Side-chain replacements in a minibinder against Kribbella barstar

Target, barstar (barnase inhibitor) from Kribbella, possibly a single domain of the protein: MSYELVFWQQSASQTLDPESIYQELMDERGSVPGLNDIPVDAFLDALVASFPGASREANGASEWLTWVSPTQRAGLEVTWSRHHLRADCRGMSGDNMNRIVNVAIGLGCPLYDPQVGERFAFDGH

Starting minibinder, 67 residues: DELRRRLEFLQRLYQYIQQYGPDSPEYQRGLDRFRREQDILREALRADPDASNEIRFQYYQLGLRFQ

Structure prediction before any mutation:
């Protein structure tokens, strides 16, 4: 079973609803007005630290991060742009998915969960 | 305030359940209670447009642990 988590950072000027932003990002338009550049390299470094054995892979112009658990029952595939990061989680526990989410929060990139259609932005905890 | 109290109860119930193995009666009774209280909190969150994003997010993350 797969579970998708998506992360982006909005500027104060962005007023579109989260589902509309998600659809724009998934339609490969590249840039969505009102989104900030996210710190992709820092995000990926934190994910590698959290999931030992994760590796960056490439095929031509495409690049992604992969991780497989030691038991091979869980897997993670990460793709990104300058405006978002998408984690495709296969067989991952809720604790592991929450680790991904907490890494993203620490980098200012709130979660959008397309399975429930909700974004979880914070105003400065 | 009511939402926070319900969320805190769910968090304590989660911790209680984790003391037991999944096959134990304490785990199963705790999980049944958790699901009933989770449903109550979900409906209370839907009914309250002023519920904070923090409470909604903590509810979300707790729910991921039981899916």
């Amino acid at each position: 079973m797969s579970y998708e988590l998506v992360f982006w950072q909005q500027s104060a000027s962005q007023t579109l609803d989260p589902e509309s932003i998600y659809q724009e990002l998934m339609d490969e338009r590249g840039s969505v007005p009102g989104l900030n550049d996210i710190p992709v390299d820092a995000f990926l470094d934190a994910l590698v630290a959290s999931f030992p054995g994760a590796s960056r892979e490439a095929n031509g112009a495409s690049e992604w991060l992969t991780w497989v658990s030691p038991t091979q029952r869980a897997g993670l595939e990460v793709t990104w742009s300058r405006h978002h990061l998408r984690a495709d989680c296969r067989g991952m526990s809720g604790d592991n998915m929450n680790r991904i989410v907490n890494v993203a929060i620490g980098l200012g990139c709130p979660l959008y969960d397309p399975q429930v259609g909700e974004r979880f932005a914070f105003d400065g905890h | 305030d009511e939402l926070r109290r319900r969320l805190e109860f769910l968090q304590r119930l989660y911790q209680y359940i984790q003391q037991y193995g999944p096959d134990s009666p304490e785990y199963q009774r705790g999980l049944d209670r958790f699901r009933r209280e989770q449903d109550i909190l979900r409906e209370a969150l839907r009914a309250d447009p002023d519920a904070s994003n923090e409470i909604r997010f903590q509810y979300y993350q707790l729910g991921l642990r039981f899916q």

The starting binder met the target through its third helix. Binder F57 lay against a hydrophobic patch of target V101, I105, F120 and F122, while binder Y60 rested on target L111, D113 and F120 and hydrogen-bonded to D113. Binder Q61 hydrogen-bonded to target N98 and N102, and binder L64 contacted target Y3, M97 and N98. At either end, binder N53 bonded to the backbone of target A121 and binder R65 formed a salt bridge with target D95.

All structures and outcomes described here were predicted by computation, and none was measured. Each round applied replacements to the current lead, initially the starting binder, and was judged against it.

Round 1. G21P and Y60H together were predicted to impair binding. Binder G21 lay in a loop away from the interface, whereas Y60 supplied both a large ring and a hydrogen bond to target D113. The smaller histidine may have filled that site less well in this setting, but the variant could not be placed reliably on the target.

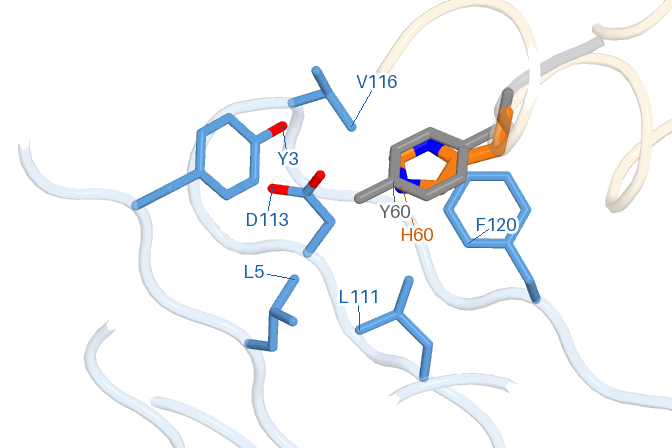
Y60H beside target L111, D113 and F120, with the old side chain in gray, the new one in orange and target residues in blue. Dashes in these pictures mark polar contacts in a single prediction; the text follows the consensus of the predictions, so the two can differ.

Round 2. With I40A, N53S and Y60H, predicted affinity fell. Binder I40, in helix 2, had no steady target contact, but the other replacements altered the hydrogen-bond partners of target A121 and D113. The binding geometry was uncertain, and the cost could not be assigned to one replacement.

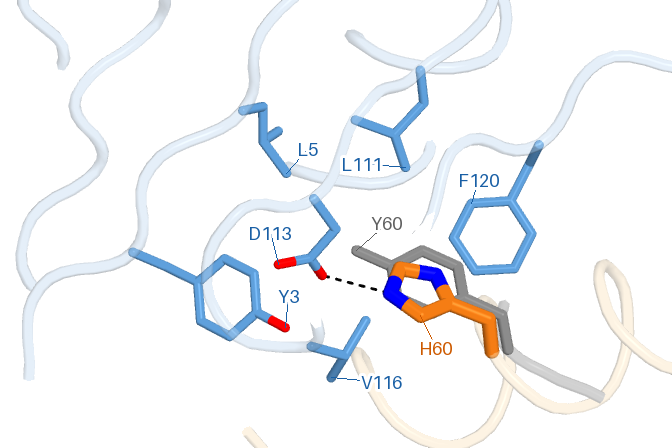
Y60H among target Y3, L111, D113, V116 and F120.

Round 3. E54D, Q61N and Q67S were expected to reduce affinity greatly. Binder E54 and Q67 had only grazed the target, while Q61 had bonded to target N98 and N102. Asparagine keeps the amide but is one methylene shorter, so lost reach was a plausible cause, although no dependable complex was available to confirm it.

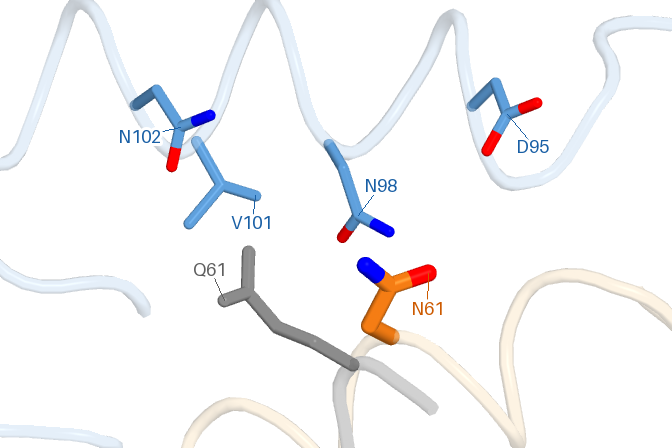
Q61N with target D95, N98, V101 and N102.

Round 4. After E54R and Y60I, the modelled interaction became much weaker. Binder position 54, at the fringe of target F122, reversed its charge. Isoleucine at binder position 60 offered neither a flat ring for target F120 nor a polar group for target D113, which may explain why no convincing arrangement emerged.

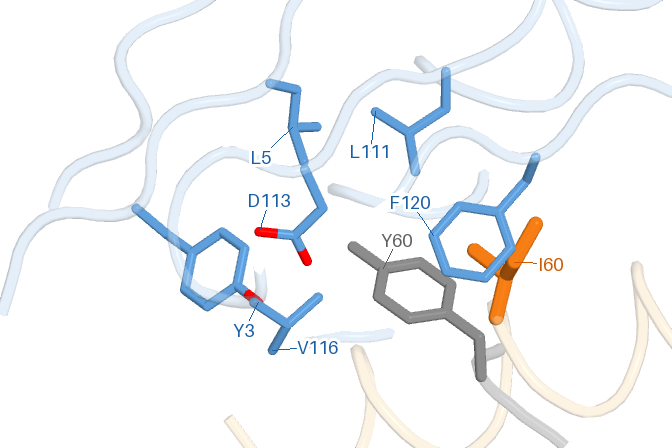
Y60I near target L111, D113 and F120.

Round 5. N53D, R56M and L64Q were predicted to be severely damaging. The first two made the binder more negative near a target surface carrying D113 and E118, and the third put an amide where leucine had met target Y3 and M97. Either effect could have contributed, but the new contacts remained unresolved.

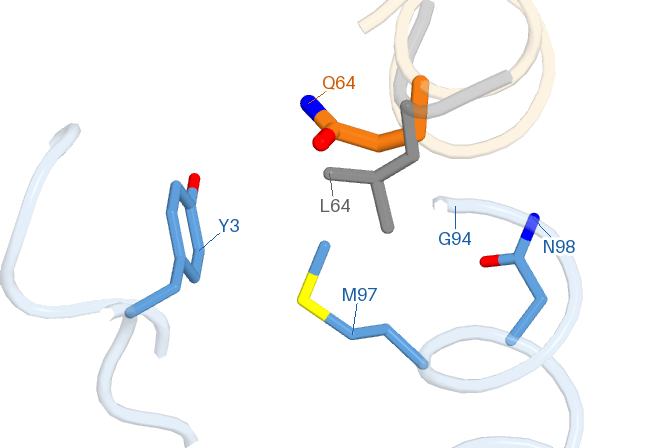
L64Q overlaid on the current lead's pose, with target Y3, M97 and N98.

Round 6. R56K, L64M and R65K were predicted to be tolerated, with essentially no change, and were not carried forward. Binder K65 preserved the salt bridge to target D95, and K56, like the arginine before it, brushed target F120. Binder M64 still lay against target Y3 and M97, though no longer N98. Conserving charge and hydrophobic character apparently sufficed.

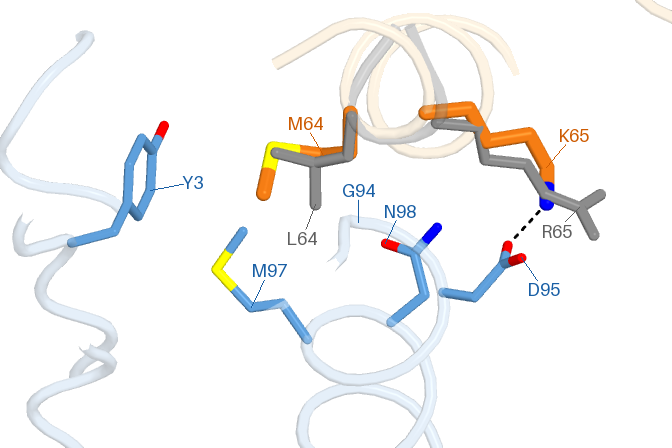
L64M and R65K with target Y3, D95, M97 and N98.

Round 7. Predicted affinity fell with E54P, F57W and Q67S. Proline can distort a helix, and tryptophan may have been too bulky for the patch of target V101, I105, F120 and F122 that binder F57 had occupied. Without a trustworthy bound structure, these explanations could not be separated.

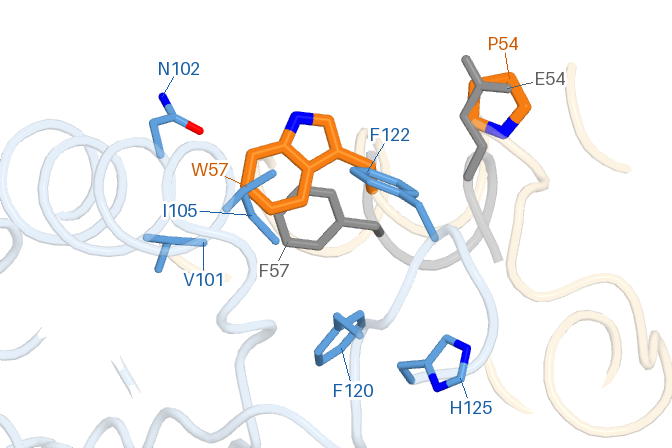
F57W and E54P beside target V101, I105, F120 and F122.

Round 8. The combination of R56M, Y60K and Q61S was predicted to impair binding severely. Lysine might in principle pair with target D113, but it removed the ring that had lain on target L111 and F120. Serine was probably too short to span target N98 and N102. The variant's placement was uncertain.

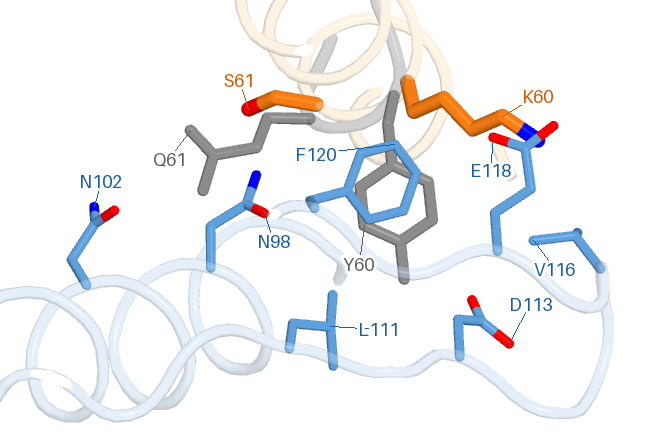
Y60K and Q61S overlaid on the current lead's pose, with target N98, N102, D113 and F120.

Round 9. E54Q, Y60F and Q67R weakened the modelled interaction. Phenylalanine retained the ring of binder Y60 but lacked the hydroxyl for bonding to target D113. Since the other two positions had been peripheral, this suggested that the hydrogen bond mattered, although the complex was too poorly defined to show it.

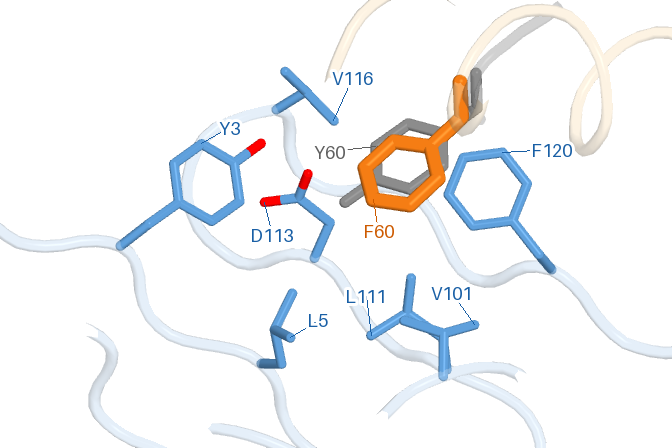
Y60F with target V101, L111, D113 and F120.

Round 10. F57L, Y59V and Y60H were predicted to improve binding, and this variant became the current lead. Binder L57 kept target I105 and F120 but gave up V101 and F122, and position 59 stayed off the interface. Binder H60 maintained the hydrogen bond to target D113 and the contact with F120, exchanging L111 for V116. Elsewhere, binder N53 settled against target A121 and binder L64 lost target M97. Because Y60H had featured in the setbacks of rounds 1 and 2, its value seemed to depend on the accompanying residues, perhaps the smaller leucine one helical turn away.

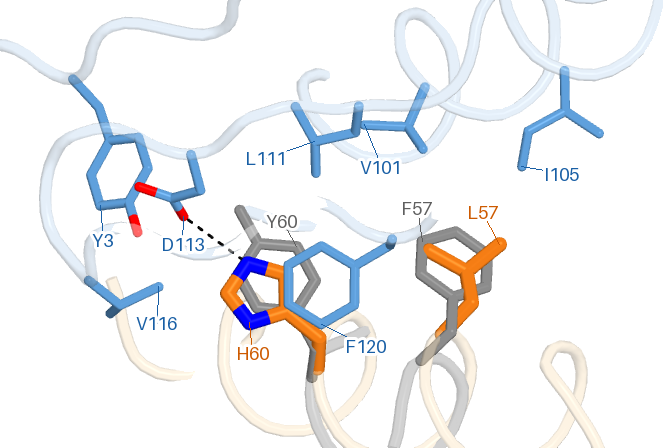
Y60H and F57L with target I105, D113, V116 and F120.

Round 11. With L57F, L64H and Q67M, predicted affinity fell sharply. Binder F57 regained target V101 and F122, H64 hydrogen-bonded to target Y3, and M67 added a backbone hydrogen bond with target G94. However, target N98 lost both its contact with binder position 64 and a hydrogen bond from binder Q61. Those losses, the more polar residue at 64 or a poor match between F57 and H60 may have outweighed the added contacts.

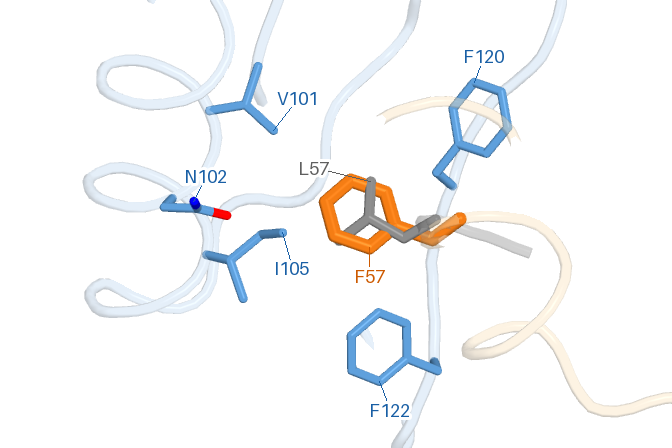
L57F against target V101, I105, F120 and F122.

Round 12. N53A and H60E were expected to reduce affinity greatly. Alanine could not preserve the side-chain hydrogen bond to the backbone of target A121, and glutamate brought a negative charge to the position facing target D113. Repulsion was a reasonable inference, though no reliable complex was obtained.

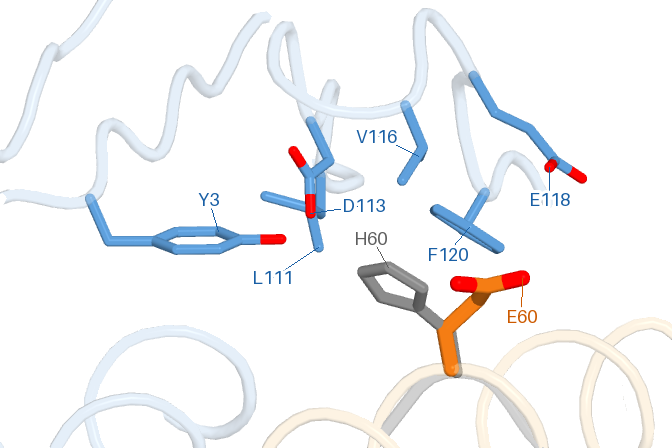
H60E overlaid on the current lead's pose, with target D113, V116, E118 and F120.

Round 13. R46Q and Q67G were predicted to be damaging. Binder position 46, in helix 2, lost a marginal contact with target E118, and the terminal glycine no longer reached target Y3 and M97 as glutamine had. Even these outlying side chains, singly or together, appeared to contribute.

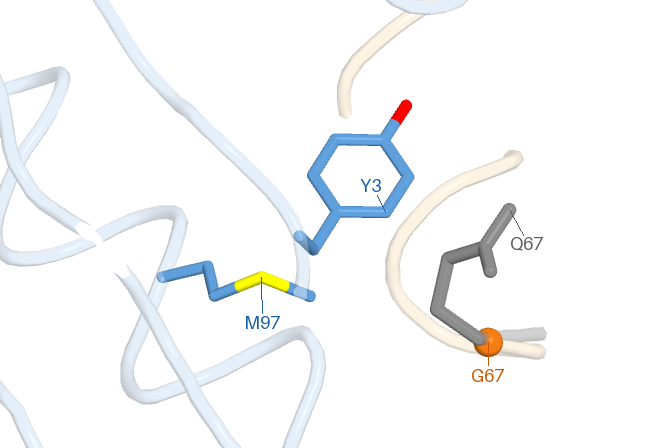
Q67G beside target Y3 and M97.

Round 14. Predicted affinity rose with N53S and R65L, and both passed into the current lead. Binder S53 contacted target F122 in place of A121. Binder L65 gave up the salt bridge and instead lay against target G94 and D95, while binder R56 gained a salt bridge with target E118. A charge pair with D95 thus seemed dispensable, although neither replacement could be credited alone.

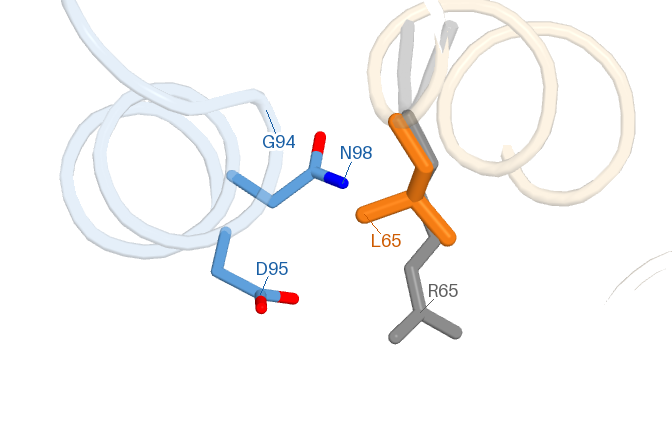
R65L with target G94, D95 and N98.

Round 15. L57Q, H60L and L64N made the modelled interaction much weaker. Amides replaced the leucines that had met target I105, F120 and Y3, while a leucine replaced the hydrogen-bond partner of target D113. This inversion of polar and nonpolar positions probably mismatched the surface, and no clear binding mode was found.

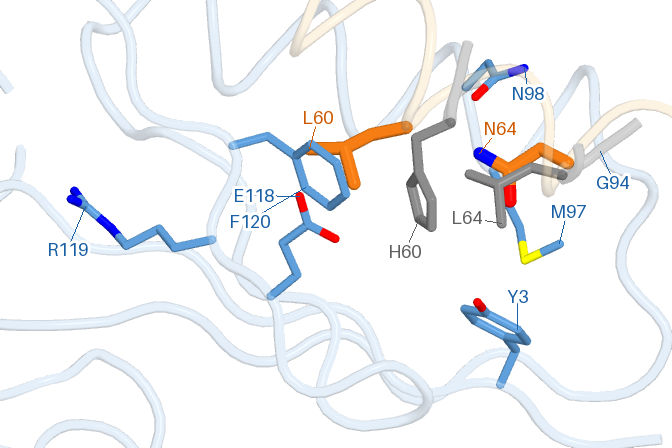
H60L and L64N overlaid on the current lead's pose, with target Y3, M97, N98 and F120.

Round 16. R46I, R56K and L64E were predicted to impair binding severely. Both binder arginines had lain near target E118, with R56 forming a salt bridge, and glutamate put a charge where leucine had covered target Y3. The new geometry was doubtful, but the result matched rounds 5, 11 and 15, in which polar residues at binder position 64 also accompanied large losses.

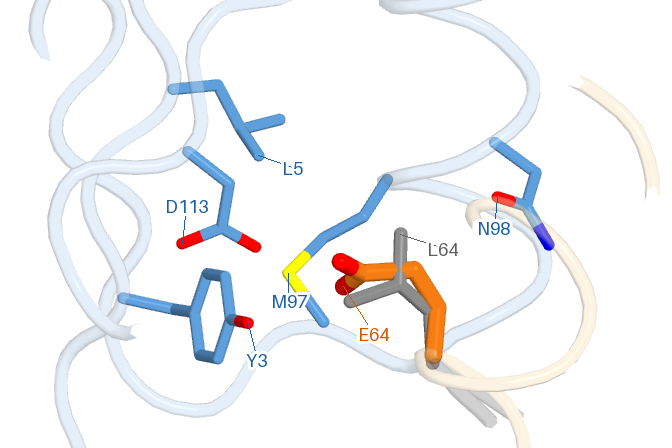
L64E overlaid on the current lead's pose, with target Y3, M97, N98 and D113.

Round 17. R42M and Q67R left predicted affinity about the same, and the current lead was retained. Binder position 42, in helix 2, previously without a steady contact, now reached target F120, and binder R67 touched target M97 as well as Y3. Binder R56 added contact with target F120 and a hydrogen bond to the backbone of target R119. These additions did not explain the unchanged outcome.

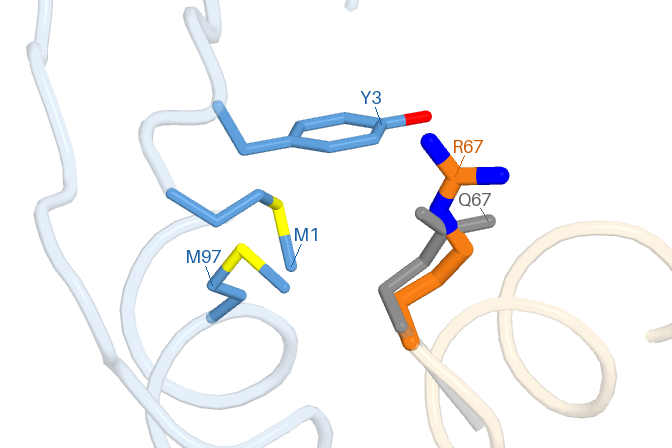
Q67R near target M1, Y3 and M97.

Round 18. R33Q, D39A and L65Q were expected to enhance affinity, and all were kept. Binder Q65 remained against target G94 and hydrogen-bonded to both the backbone and side chain of target D95, which a leucine side chain cannot do. Binder R42 gained a salt bridge with target E118, and binder L57 reached target F122. Binder positions 33 and 39 in helix 2 had no steady target contact before or after, but removing D39 might have freed nearby R42, so Q65 was not necessarily the sole cause.

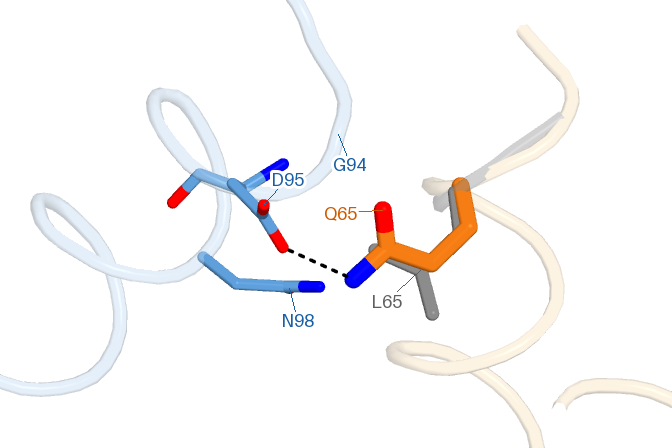
L65Q with target G94, D95 and N98.

The round 18 design was the best overall, with a modelled interaction far stronger than that of the starting binder. It carried R33Q, D39A, N53S, F57L, Y59V, Y60H and R65Q.

Final sequence: DELRRRLEFLQRLYQYIQQYGPDSPEYQRGLDQFRREQAILREALRADPDASSEIRLQVHQLGLQFQ

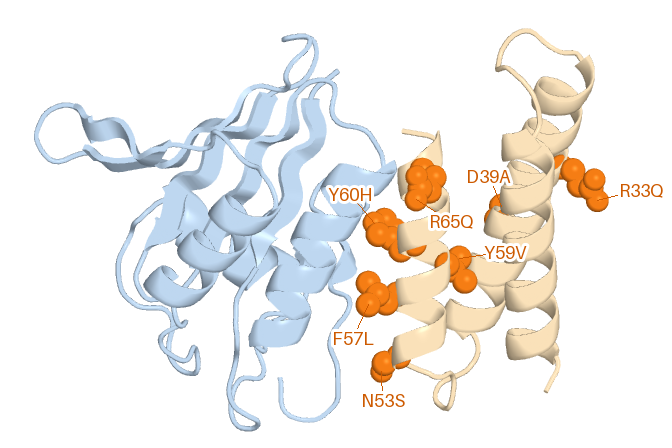
The whole final complex, with the target in pale blue, the binder in pale orange and side chains that differ from the start as orange spheres.

Taken together, the predictions favored an interface carried by binder positions 57, 60, 61 and 64 on helix 3, although every round combined replacements and single-position preferences remained inferences. Position 57 suited a moderately sized hydrophobic residue, with leucine against target I105, F120 and F122. Position 60 suited a ring able to hydrogen-bond to target D113, either tyrosine alongside binder F57 or histidine alongside binder L57. Position 61 appeared to need the reach of glutamine for target N98 and N102, and position 64 a nonpolar leucine or methionine against target Y3.

Around this core, the predictions favored binder arginines at 42 and 56 facing target E118, serine or asparagine at 53 near the backbone of target A121, glutamine at 65 for target D95, and a side chain at 67 long enough to meet target Y3. They disfavored variants with polar or charged residues at binder position 64, shorter side chains at 61, tryptophan or glutamine at 57, proline within helix 3, or a residue at 60 lacking either the ring or its hydrogen-bonding group.